Biochemist: The target is the transcription regulator AsnC/Lrp ligand binding domain-containing protein.

Target sequence: MVLQRRRRTLIKVYVLVVAEPGSDKKVAQALREMPEVTNVHEVMGPYDVVVEFQVETMQEVPPILTERIRTVDGIESTTSLVTLPD

Starting minibinder: SPYNIIFIFPELEYDEGVDEDDIKDLIDGLKDRVDLFKKEMGDKAEIEISIEVIREDGKVIIRTVAKASAENLPALEALMDFLSKLYEVVRRNQ

Co-folded model of the target and the binder:
């Protein structure tokens, strides 16, 4: 019978980064070099850098956070906003 | 430092004739699932769920946001798996 139709839903994640004092440019540069990352913005306010990436499944998020983003020197903390387009 | 997550669920929208007991059952089910997860994880993860019911323009809108944190990679994986399952509950009630 019918194969299940696949609906492509991309999960967009915004990672709000607090950088150690004086490290925001270094952190932003390192993040821009990552192929998983679609956009990086240096910002003013309670956060220093905003990183965007997209994944197909929720289970793809932890390894990107731990093995890519959080390995960058100079990151003090991260808060990830996980959104679903539709 | 912990891994902080803010998860914004899809909004649910109903016409104003919706059975209010069905809305209550959904909300209680979400809260019960969150309470169970909190008990299972203990100090390894934290989660708070905010559920807002908005009644306007002949519609009932449910907005759900989870704010959570996990102390390490295994806890973060468990948290994301739980949020994925919670998302499916919300989607199935459309």
């Amino acid at each position: 019978m019918v194969l299940q139709r696949r609906r492509r839903t991309l999960i967009k994640v915004y990672v709000l980064v607090v950088a150690e004092p004086g490290s925001d440019k270094k952190v932003a540069q390192a993040l821009r070099e990552m192929p998983e990352v679609t956009n990086v913005h240096e910002v003013m306010g309670p956060y220093d850098v905003v990183v965007e990436f997209q994944v197909e499944t929720m289970q793809e998020v932890p390894p990107i956070l731990t093995e890519r983003i959080r390995t960058v020197d100079g990151i003090e903390s991260t808060t990830s906003l996980v959104t679903l387009p539709d | 430092s912990p891994y902080n997550i803010i998860f914004i669920f899809p909004e649910l929208e109903y016409d104003e004739g919706v059975d209010e007991d069905d809305i209550k059952d959904l909300i209680d089910g979400l809260k019960d699932r969150v309470d169970l997860f909190k008990k299972e994880m203990g100090d390894k993860a934290e989660i708070e769920i905010s559920i807002e019911v908005i009644r306007e323009d002949g519609k009932v809108i449910i907005r759900t946001v989870a704010k959570a944190s996990a102390e390490n990679l295994p806890a973060l994986e468990a948290l994301m798996d739980f949020l994925s399952k919670l998302y499916e509950v919300v989607r199935r009630n459309q």

All structures and binding effects discussed here are computed, not measured.

Does isoleucine in place of the binder's Ser69 undermine what the starting design does well?

Structural biologist: No, predicted binding improves greatly, and this design becomes the parent. Neither side chain, on the fourth strand, steadily touches the target, so contacts don't explain the gain. Isoleucine suits strands and may stabilize the binder's fold.

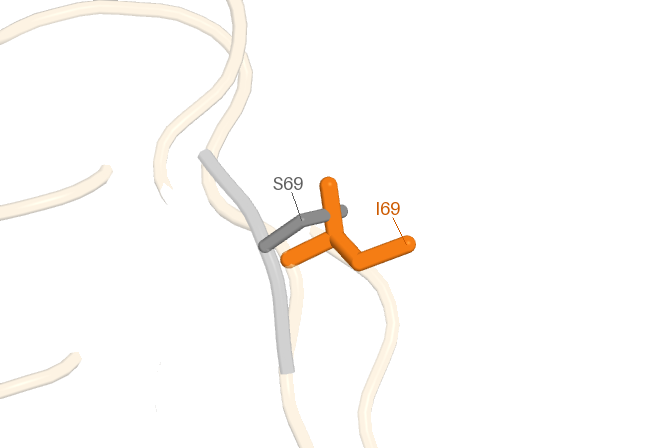
Isoleucine (orange) in place of Ser69 (gray), with target residues, otherwise blue, too distant to draw. Dashes in these pictures mark polar contacts in a single prediction; only those that persist from model to model count as bonds in the text.

Biochemist: Does phenylalanine in place of Leu76 make a better or a worse binder?

Structural biologist: A worse one, by prediction, so the parent stays. Leucine, on the second helix, rests against target Pro62. Phenylalanine also reaches target Leu65, but its rigid ring may fit this space poorly.

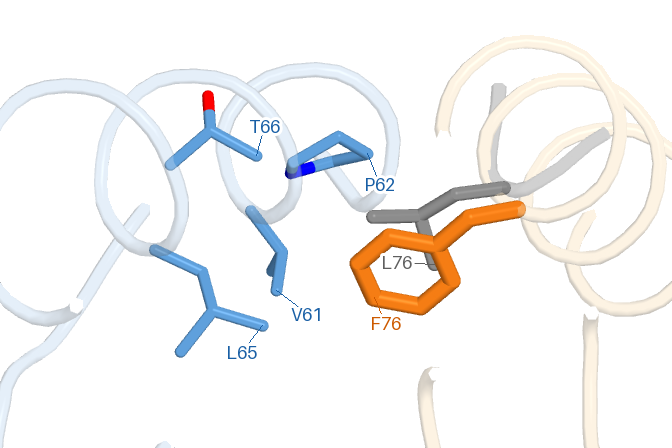
Phenylalanine in place of Leu76, with target Val61, Pro62, Leu65 and Thr66.

Biochemist: Say whether methionine in place of Ser1 raises binding.

Structural biologist: It doesn't; predicted binding is flat, and serine stays. This terminal residue keeps its backbone hydrogen bond to target Arg70, while trading a side-chain hydrogen bond for packing against that arginine, apparently an even exchange.

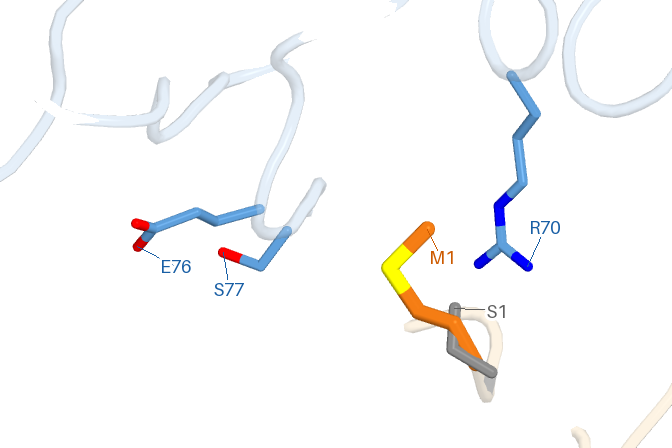
Methionine in place of Ser1, with target Arg70, Glu76 and Ser77.

Biochemist: Would tyrosine in place of Phe7 be a step backward?

Structural biologist: Yes, modelled binding worsens sharply, so the change is dropped. From the first strand, phenylalanine touches target Met58, Val82 and Leu84; tyrosine loses the leucine. Its hydroxyl may be hard to accommodate on this hydrophobic patch, at least in this parent.

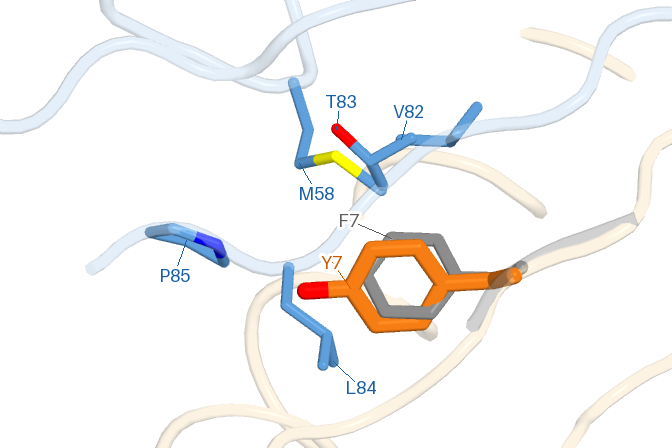
Tyrosine in place of Phe7, with target Met58, Val82 and Leu84.

Biochemist: Do leucine in place of Phe7 and glutamate in place of Ser84 undermine the parent?

Structural biologist: No, the design is predicted to keep pace, though it isn't adopted. Leucine preserves phenylalanine's hydrophobic contacts, and glutamate, on the second helix, touches target Met58 as serine does. Their individual effects can't be separated.

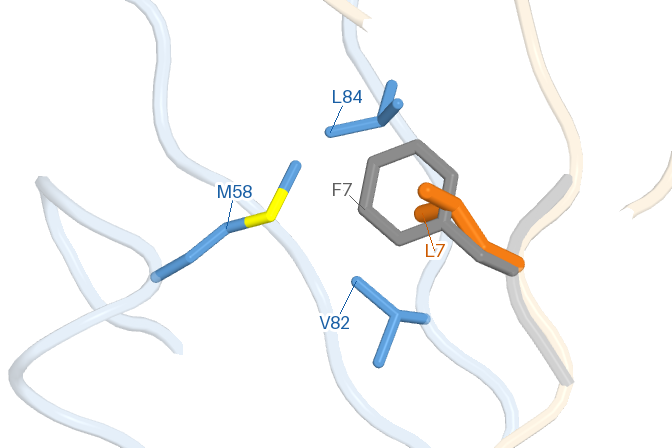
Leucine in place of Phe7, with target Met58, Val82 and Leu84.

Biochemist: Is the binder better or worse with tyrosine in place of Leu76?

Structural biologist: Far worse in the prediction, so leucine stays against target Pro62. The tyrosine can't be placed reliably, leaving its contacts unknown. Taken with phenylalanine's result, this suggests aromatic rings are unwelcome here.

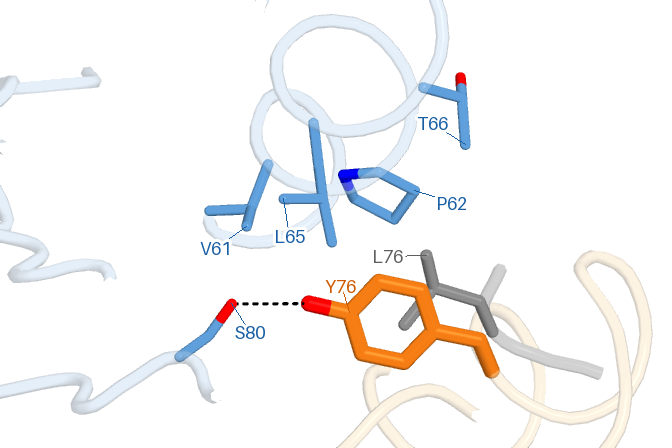
Tyrosine in place of Leu76, with target Val61, Pro62, Leu65 and Thr66.

Biochemist: Say whether leucine in place of Ile6, with phenylalanine in place of Tyr87, raises binding.

Structural biologist: It doesn't; computed binding falls steeply, and both are dropped. Binder residue 6 keeps its backbone hydrogen bonds to target Ser80 and Val82 and still touches target Leu81, but loses target Thr79. Either ring at binder position 87 meets target Leu84. Losing isoleucine's strand-favoring shape may matter, but neither change is isolated.

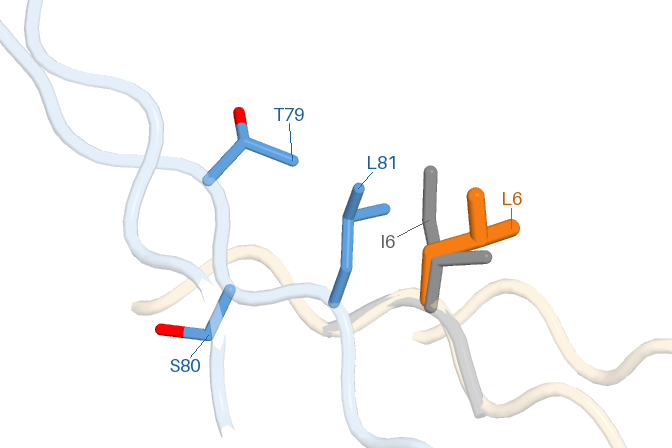
Leucine in place of Ile6, with target Thr79, Ser80 and Leu81.

Biochemist: Would valine in place of Pro10 set the binder back?

Structural biologist: Yes, predicted binding is much weaker, so proline remains. It lies against target Asp86, which valine only grazes. Proline's ring restricts the backbone and may hold the loop after the first strand in a useful shape.

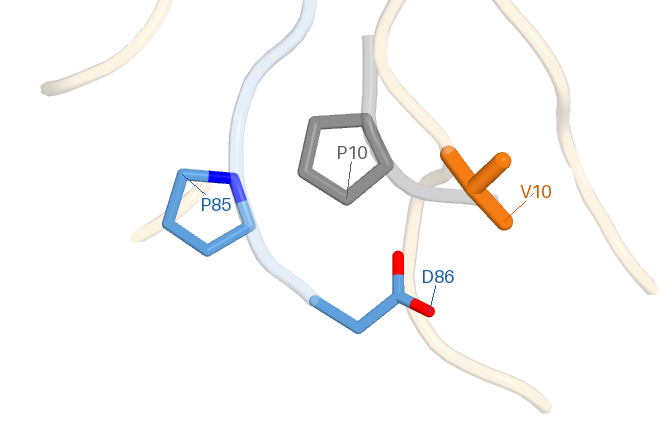
Valine in place of Pro10, with target Pro85 and Asp86.

Biochemist: Do valine in place of Ala45 and tryptophan in place of Ser84 undermine the parent's strengths?

Structural biologist: No, they build on them: predicted binding improves, giving a new parent. Serine touches only target Met58, whereas tryptophan's broad ring extends to target Leu84. Binder position 45, on the third strand, has no lasting target contact either way. Wider hydrophobic coverage, a steadier strand or both could be responsible.

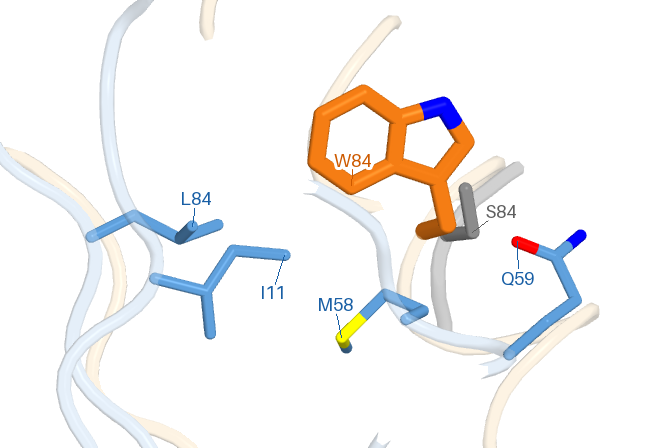
Tryptophan in place of Ser84, with target Ile11, Met58, Gln59 and Leu84.

Biochemist: How do you assess lysine in place of Glu46, better or worse?

Structural biologist: Neither; expected binding is comparable, and the parent stands. Binder Trp84 picks up target Thr9, but neither glutamate nor lysine on the third strand engages the target steadily, which may be why reversing the charge matters little.

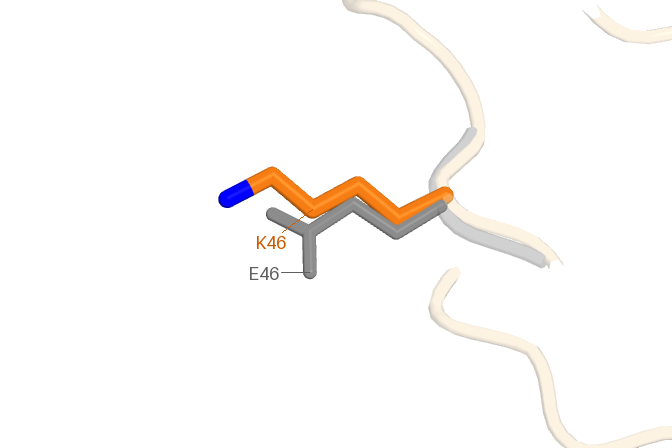
Lysine in place of Glu46, with no target residue near enough to draw.

Biochemist: Say whether isoleucine in place of Leu83 raises binding.

Structural biologist: It does, by a large predicted margin, and this becomes the parent. Leucine, on the second helix, hardly reaches target Met58, while isoleucine settles against it. Elsewhere, binder Ile5 meets target Ser80, and target Leu84 gains a backbone hydrogen bond with binder Ile8 and contact with binder Phe9. Branching nearer the backbone may help helix and strand seat together.

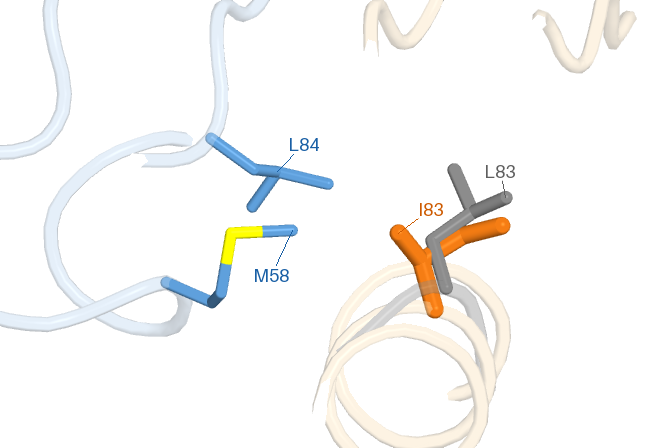
Isoleucine in place of Leu83, with target Met58 and Leu84.

Biochemist: Would histidine in place of Tyr3 and glutamine in place of Asp81 be a step backward?

Structural biologist: No, the prediction is more like standing still, and neither is kept. On the first strand, the smaller histidine retains target Arg70 but loses target Thr66. On the second helix, glutamine gives up aspartate's hydrogen bond to target Gln59. Those contacts seem dispensable in this combination.

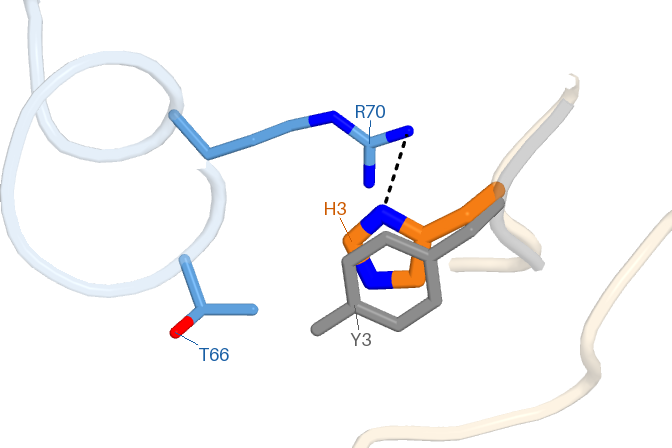
Histidine in place of Tyr3, with target Thr66 and Arg70.

Biochemist: Does isoleucine in place of Leu76 undermine the parent?

Structural biologist: No, modelled binding keeps pace, and leucine is retained. Both touch target Pro62. Isoleucine is aliphatic and the same size as leucine, so it presumably fits where the rings struggle.

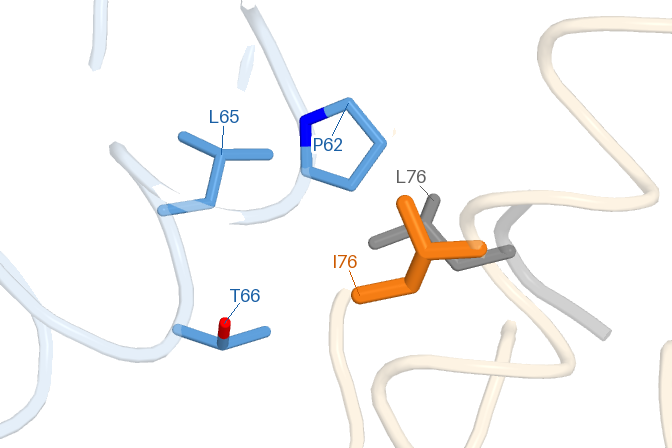
Isoleucine in place of Leu76, with target Pro62, Leu65 and Thr66.

Biochemist: Does leucine in place of Tyr87 give a better or a worse binder?

Structural biologist: Neither; it is predicted to be comparable, so tyrosine stays. Leucine, on the second helix, still covers target Leu84 and Pro85 but lacks tyrosine's hydrogen bond to that proline's backbone. Hydrophobic contact appears to be enough here.

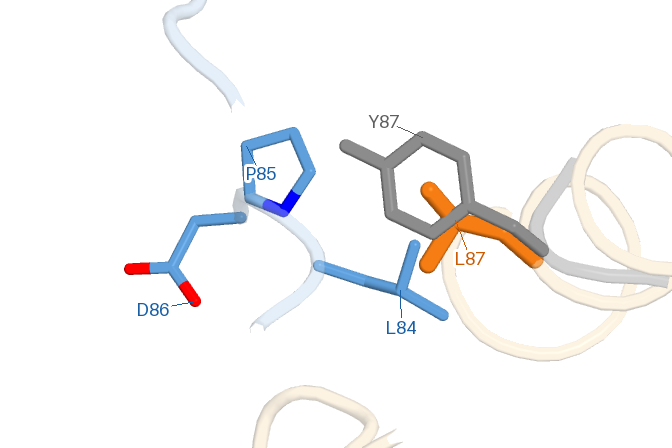
Leucine in place of Tyr87, with target Leu84, Pro85 and Asp86.

Biochemist: Say whether tyrosine in place of Phe7, with phenylalanine in place of Tyr87, raises binding.

Structural biologist: It doesn't; computed binding is level, and the parent stays. Either ring at binder position 7 touches target Met58 and Val82. Binder Phe87 keeps tyrosine's packing without its hydrogen bond. The earlier penalty for Tyr7 isn't evident, and the contacts don't reveal whether the newer parent or the accompanying change accounts for that.

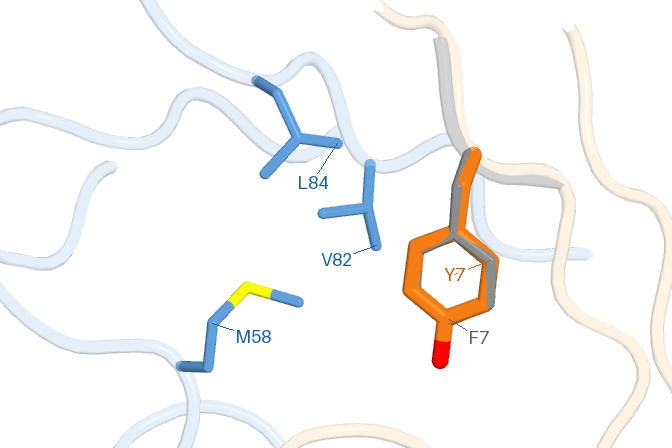
Tyrosine in place of Phe7, with target Met58, Val82 and Leu84.

Biochemist: Would glycine in place of Asp81 be a step backward?

Structural biologist: No, predicted binding hardly moves, and aspartate stays. Glycine merely brushes target Gln59, whose hydrogen bonds with binder Asp81 and Glu77 both disappear. Such bonds may add little when water can substitute.

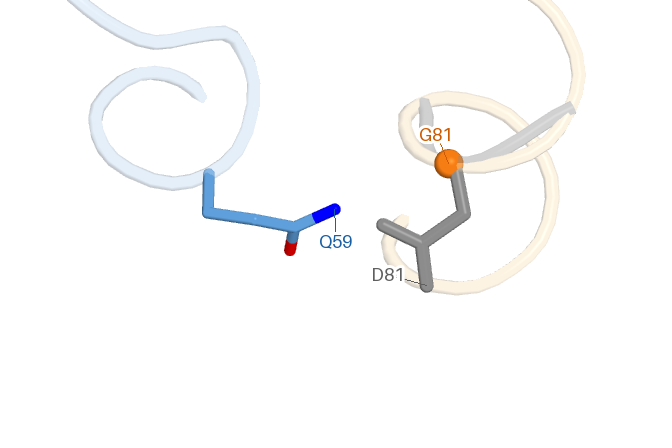
Glycine in place of Asp81, with target Gln59.

Biochemist: Which design comes out best overall?

Structural biologist: The one with valine in place of Ala45, isoleucine in place of both Ser69 and Leu83, and tryptophan in place of Ser84. It is predicted to bind far better than the start, with a confidently modelled interface.

Its sequence: SPYNIIFIFPELEYDEGVDEDDIKDLIDGLKDRVDLFKKEMGDKVEIEISIEVIREDGKVIIRTVAKAIAENLPALEALMDFIWKLYEVVRRNQ

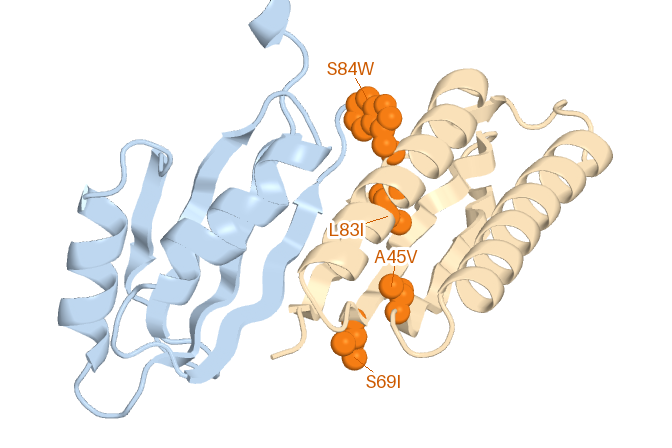
The final complex, with the target pale blue, the binder pale orange and side chains that differ from the start as orange spheres.

Biochemist: What does this target want from a binder?

Structural biologist: The predictions favor a strand that pairs with the target's backbone, flanked by a helix with a hydrophobic face. Binder Asn4, Ile6 and Ile8 hydrogen-bond along target Ser80, Val82 and Leu84, and binder Pro10 meets the target's terminal loop.

Around target Met58, they favor the binder's nonpolar Phe7, Met80 and Ile83, plus Trp84, whose benefit is seen only alongside Val45. Against target Pro62, binder position 76 suits leucine or isoleucine, while position 87 accepts tyrosine or leucine over target Leu84 and Pro85. Away from the interface, binder position 69 strongly prefers isoleucine to serine. Hydrogen bonds to target Gln59 look optional.

In the binder, the predictions argue against aromatic rings at 76, valine at 10, and Leu6 combined with Phe87. Tyrosine at 7 calls for caution, since its effect depends on the surrounding design.